The starting design is an antibody Fv modelled against the uncharacterized protein HI_0292 from Haemophilus influenzae. All structures and binding effects described here come from computation, not experiment.

Target sequence: MKTITLNIKGIHCGCCVKSLTQVLTELDGVQSADVQLEGKANITFDENRVNVAQLIEVIEDAGFDATE

Starting design: VH: QVQLKESGPGLVAPSQSLSITCTVSGFSVDDYNVHWVRQPPGKGLEWLGIIFYQDQERYDSALMSRLSISKDNSKSQVFLKMNSLQSTDTAMYYCASLGHVDDEYYNYWGQGTLVTVSA VL: DVLMTQTPLSLPVSLGDQASISCRSSQIFLGSRASKNLEWYLQKPGQSPKLLIYKGSNRFSGVPDRFSGSGSGTDFTLKISGVEAEDLGVYYCFQLRRRQGTFGGGTQLEIK

Residues are numbered sequentially along each chain, not by an antibody scheme. The Fv sits over an acidic helix of the target and the loop that follows it. In CDR-H2, heavy-chain F52, Q54, Q56 and R58 cover the target from E60 to D65, while Y53 touches target C16. In CDR-L3, light-chain R97, R98 and R99 engage target E57, E60, D61 and D65. Light-chain L30 rests on the same helix, and light-chain K55 pairs with target E26.

## Trial 1: light-chain R33Y

With light-chain R33Y, predicted affinity rises sharply. The arginine in this CDR-L1 position has no lasting contact with the target. The tyrosine packs against target L27 and V58 and hydrogen-bonds to D61. It probably suits the site because its ring covers hydrophobic surface while its hydroxyl can reach a carboxylate. The edit is carried into the working design.

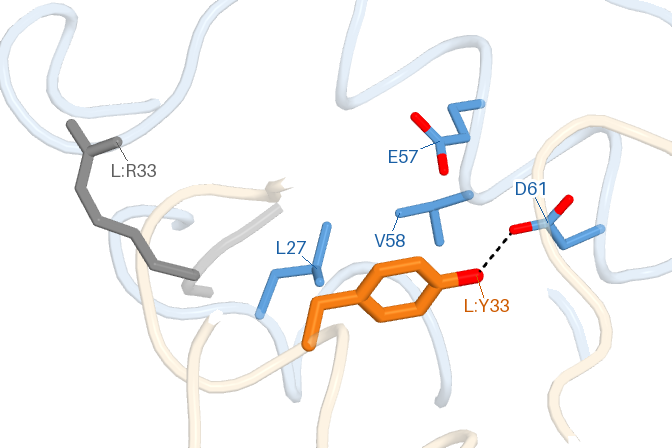
Light-chain R33Y near target L27, E57, V58 and D61, with the old binder laid onto the new pose, the old side chain gray, the new one orange and target residues blue. In every panel, a dashed line is a polar contact in that particular model; the discussion ignores those that don't recur across predictions.

## Trial 2: light-chain Y33F

Light-chain Y33F scores far below the working design. Phenylalanine still touches target L27 and picks up V23, but it loses the V58 contact and the hydrogen bond to D61. Since the two side chains differ only by a hydroxyl, that group likely both supplies a bond and positions the ring. Y33 stays.

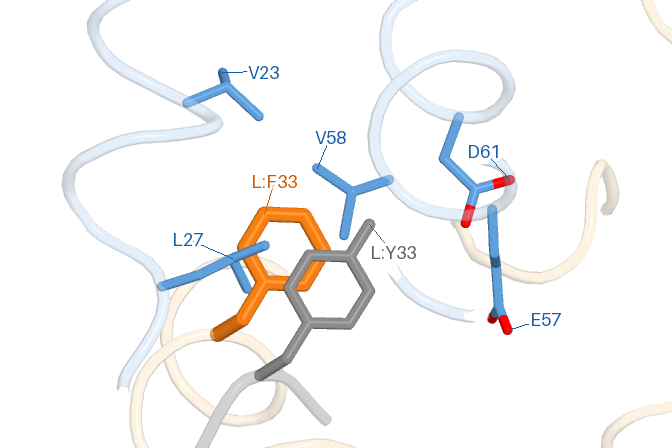
Light-chain Y33F with target V23, L27, E57, V58 and D61.

## Trial 3: heavy-chain R58H

The modelled interaction gets weaker with heavy-chain R58H. In the working design, this CDR-H2 arginine hydrogen-bonds to the backbone of target E60 and F64 and forms a salt bridge with D65. Histidine, shorter and mostly neutral, only grazes E60. It seems to lack the reach and charge for this job, and R58 is retained.

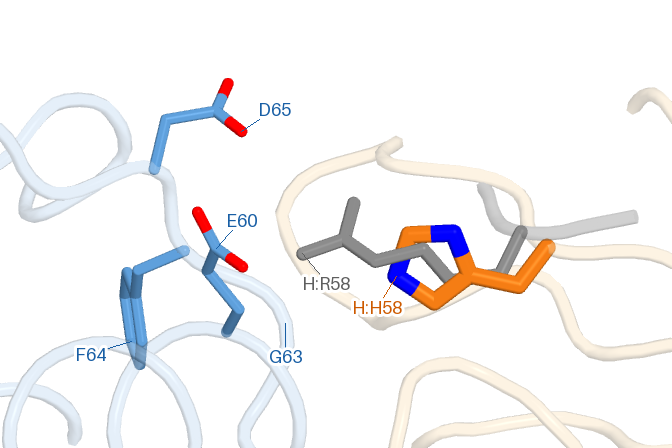
Heavy-chain R58H with target E60, G63, F64 and D65.

## Trial 4: light-chain G31A

Light-chain G31A leaves predicted affinity about where it was. Neither glycine nor alanine makes steady contact with the target from this spot in CDR-L1. Elsewhere, heavy-chain F52 loses its packing on target D61, with no evident cost. The added methyl group appears to be tolerated, but the working design keeps glycine.

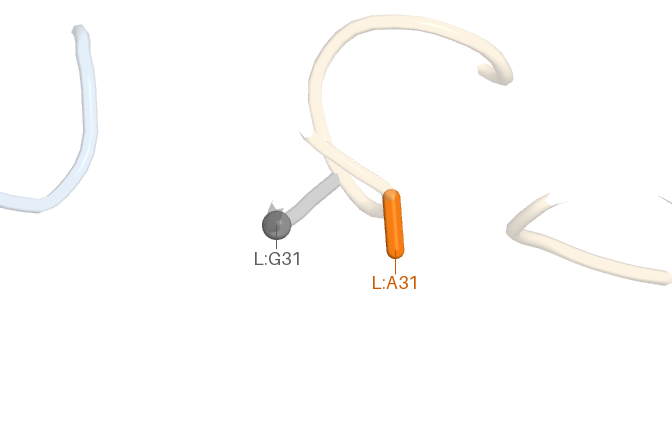
Light-chain G31A, with the old binder laid onto the new pose and no target residue close enough to draw.

## Trial 5: light-chain L96I

The light-chain L96I variant scores level with the working design. In CDR-L3, leucine just brushes target D61, whereas isoleucine packs against it. Light-chain R99 gains packing on target E60, and heavy-chain F52 again loses D61. These small shifts between similar side chains may simply cancel, and L96 remains.

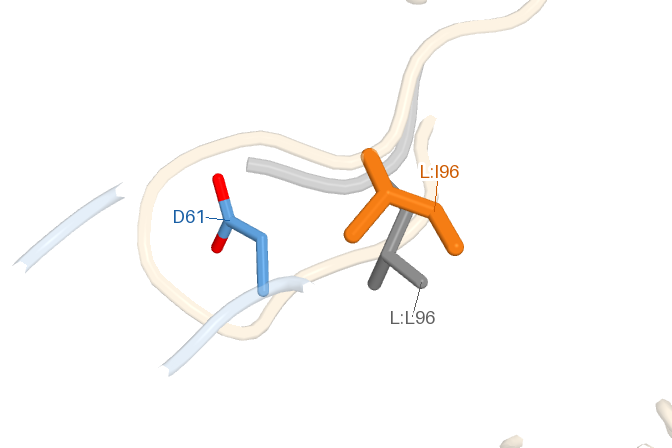
Light-chain L96I with target D61.

## Trial 6: light-chain S32L

Predicted affinity falls with light-chain S32L. The CDR-L1 serine sits at the fringe of target D28, while leucine packs on V50 instead. A new hydrophobic contact might be expected to help, so the contacts alone do not explain the decline. The edit is dropped.

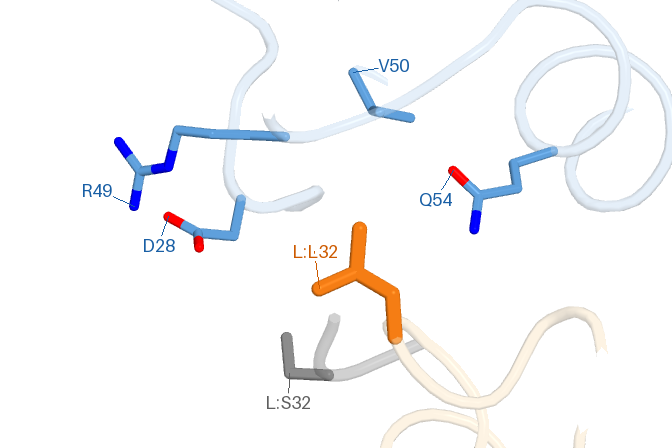
Light-chain S32L near target D28, R49, V50 and Q54, with the old binder laid onto the new pose.

## Trial 7: heavy-chain Q54L

Heavy-chain Q54L makes the modelled interaction much weaker. The CDR-H2 glutamine hydrogen-bonds to the backbone of target A62 and G63 and packs on G63 and F64. Leucine touches G10, H12 and F64, but its side chain cannot form hydrogen bonds. Heavy-chain R58 also loses its bond to the F64 backbone. The exposed backbone of this target loop apparently needs polar partners more than extra packing, so Q54 stays.

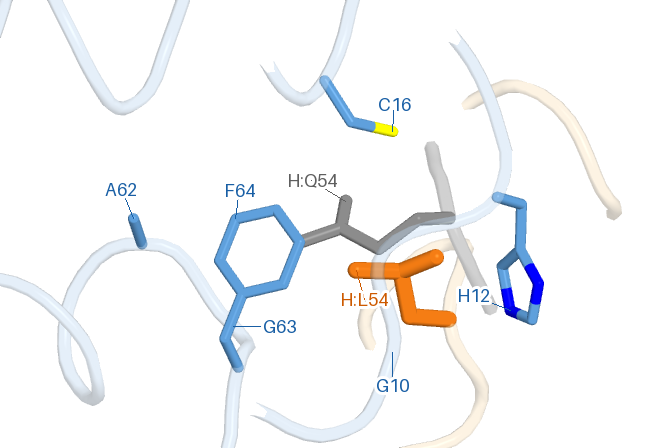
Heavy-chain Q54L with target G10, H12, C16, A62, G63 and F64.

## Trial 8: light-chain G31S

With light-chain G31S, the design scores far below the working design. Glycine has no steady target contact, and serine only skims target V23 and V58. Because alanine is tolerated here, a strict need for glycine is unlikely. A hydroxyl may be poorly placed beside these hydrophobic residues, though such faint contacts hardly account for so large a drop. G31 is kept.

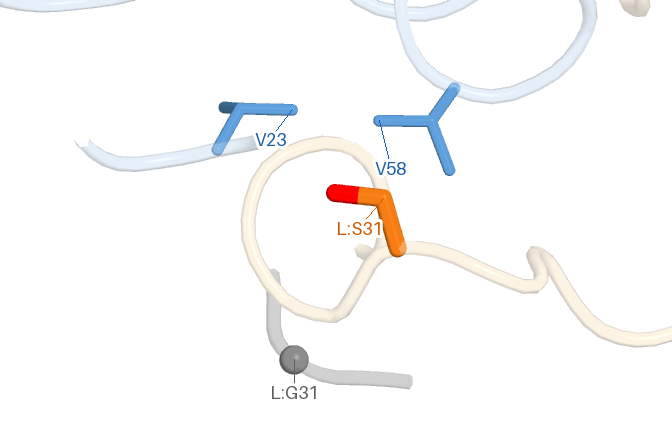
Light-chain G31S near target V23 and V58, with the old binder laid onto the new pose.

## Trial 9: heavy-chain R58I

Heavy-chain R58I lowers predicted affinity. Like histidine, isoleucine makes only glancing contact with target E60, giving up the backbone hydrogen bonds and the D65 salt bridge. Light-chain R98 gains a salt bridge with target E57 and light-chain R99 packs on E60, but these do not make up the difference. Both replacements point to the value of a long, positively charged hydrogen-bond donor, and R58 remains.

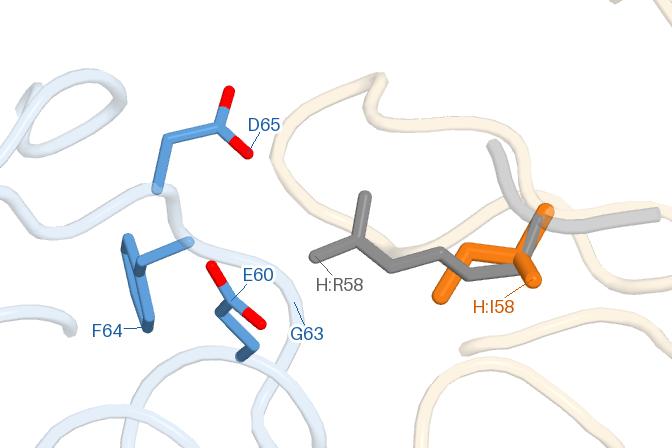
Heavy-chain R58I with target E60, G63, F64 and D65.

## Trial 10: light-chain N37L

The modelled interaction becomes far weaker with light-chain N37L. The CDR-L1 asparagine lies just within reach of target D61. Leucine packs against that residue, and the pose shifts. Light-chain Y33 gains target V23 and A62, and light-chain R97 gains D61, but heavy-chain F52 loses its hold on D61, A62 and G63. A hydrophobic group pressed against the carboxylate may be what displaces the Fv. N37 is retained.

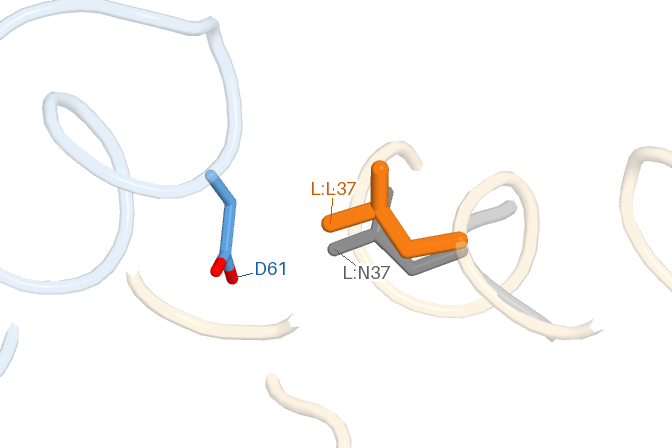
Light-chain N37L near target D61, with the old binder laid onto the new pose.

## Trial 11: light-chain S32Y

Light-chain S32Y scores below the working design. Where serine scarcely meets target D28, tyrosine packs on L27 and D28 and hydrogen-bonds to the D28 backbone. As with leucine, the added contact does not explain the result. Both substitutions enlarge the side chain, so bulk here may disturb CDR-L1 next to Y33. Serine stays.

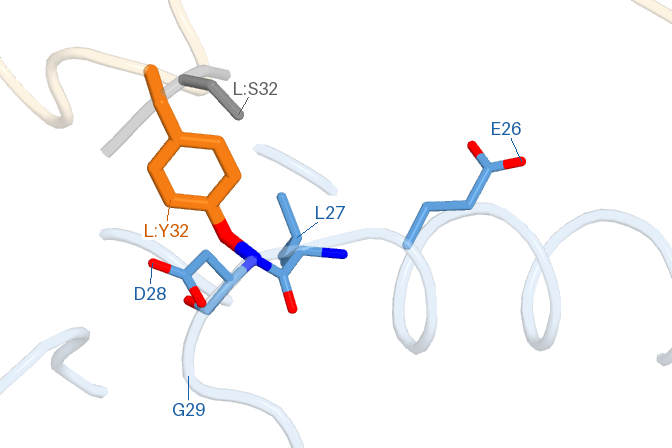
Light-chain S32Y with target E26, L27, D28 and G29.

## Trial 12: heavy-chain F52D

Predicted affinity falls steeply with heavy-chain F52D. The CDR-H2 phenylalanine lies across target D61, A62 and G63, whereas the aspartate variant has no reliable pose, so its contacts cannot be read. The edit removes a broad packing surface and brings negative charge toward an acidic region, and either could be responsible. It is not adopted.

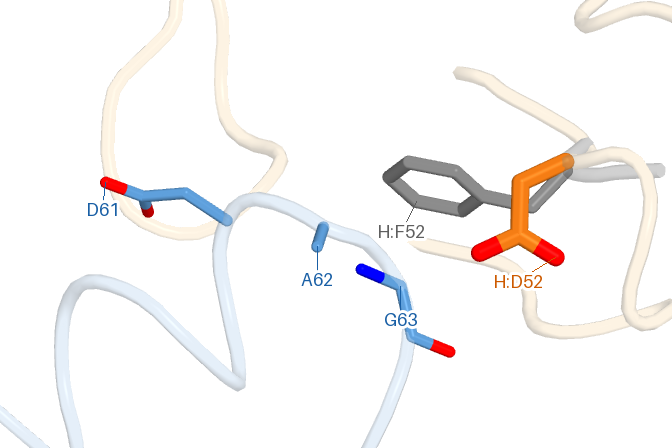
Heavy-chain F52D near target D61, A62 and G63, with the variant laid onto the earlier design's pose.

## Trial 13: heavy-chain F52P

Heavy-chain F52P comes in far below the working design. Again no dependable pose emerges to replace the one in which phenylalanine covers target D61, A62 and G63. Proline carries no charge, which suggests that losing the aromatic ring is the problem common to both variants, although proline may also distort the backbone. F52 remains.

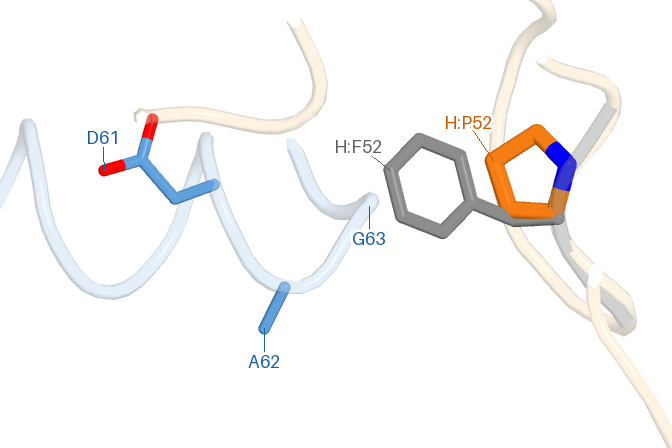
Heavy-chain F52P near target D61, A62 and G63, with the variant laid onto the earlier design's pose.

## Trial 14: light-chain R97I

The modelled interaction gets stronger with light-chain R97I. The CDR-L3 arginine forms a salt bridge with target E57, while isoleucine only brushes D61. However, light-chain R98 and R99 now both form salt bridges with E57, and R99 packs on E60. R99 gives up target D65, and heavy-chain Q54 loses its bond to the G63 backbone. Thinning a crowded run of arginines may let the remaining ones settle better on the acidic helix. The edit joins the working design.

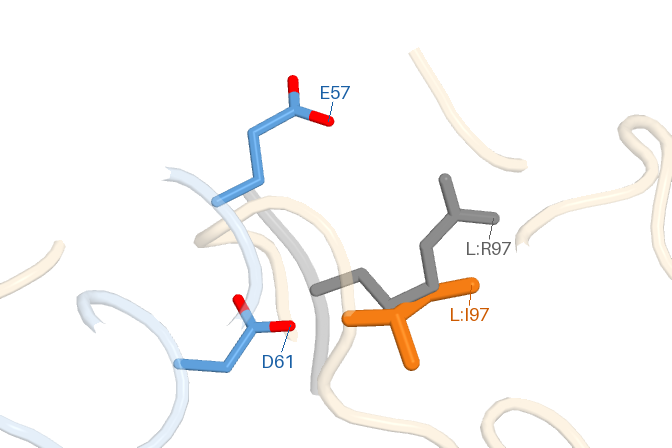
Light-chain R97I with target E57 and D61.

## Trial 15: heavy-chain Y53F

Predicted affinity is essentially unchanged by heavy-chain Y53F. Tyrosine and phenylalanine both pack on target C16 from CDR-H2. Unlike the hydroxyl of light-chain Y33, this one has no evident partner on the target, which probably makes it dispensable. The working design keeps Y53.

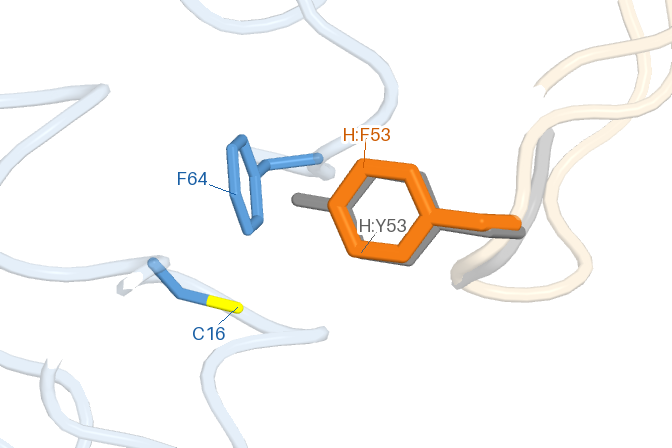
Heavy-chain Y53F with target C16 and F64.

## The final design and what the target favors

The best design overall carries light-chain R33Y+R97I. It scores far above the starting design, and its interface is predicted with confidence.

Final design: VH: QVQLKESGPGLVAPSQSLSITCTVSGFSVDDYNVHWVRQPPGKGLEWLGIIFYQDQERYDSALMSRLSISKDNSKSQVFLKMNSLQSTDTAMYYCASLGHVDDEYYNYWGQGTLVTVSA VL: DVLMTQTPLSLPVSLGDQASISCRSSQIFLGSYASKNLEWYLQKPGQSPKLLIYKGSNRFSGVPDRFSGSGSGTDFTLKISGVEAEDLGVYYCFQLIRRQGTFGGGTQLEIK

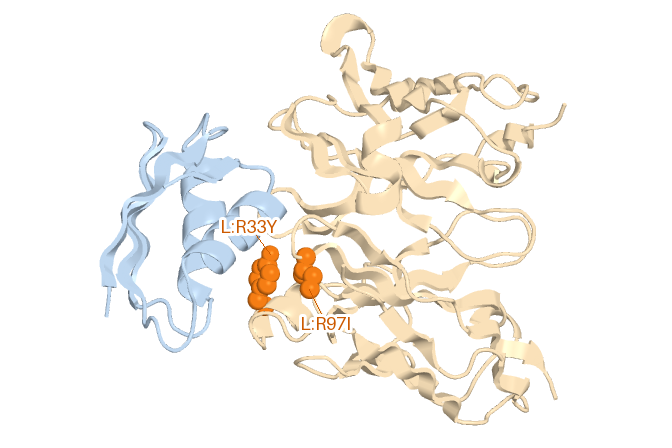
The whole final complex, with the target pale blue, the binder pale orange and the side chains that differ from the start as orange spheres.

The predictions favor a binder that matches both the acidic helix and the exposed backbone after it. On the heavy chain, that means an aromatic ring at 52 over target D61 to G63, a glutamine at 54 to hydrogen-bond to the loop backbone, and an arginine at 58 to reach both backbone and D65. Either tyrosine or phenylalanine serves at 53.

On the light chain, they favor tyrosine at 33, with its ring on target L27 and V58 and its hydroxyl toward D61. Isoleucine is preferred to arginine at 97, with R98 and R99 pairing with target E57 and R99 also with E60. Light-chain F29 and L30 add packing around target Q54, and K36 pairs with E26, though none of these, nor R98 or R99, is varied here.

The changes to avoid, according to the predictions, are bulk at light-chain 32, serine at light-chain 31, leucine at light-chain 37, and any that strip the ring from heavy-chain 52 or the hydrogen-bonding groups from heavy-chain 54, heavy-chain 58 or light-chain 33. On this target, neither extra contact nor extra positive charge is enough by itself to raise predicted affinity.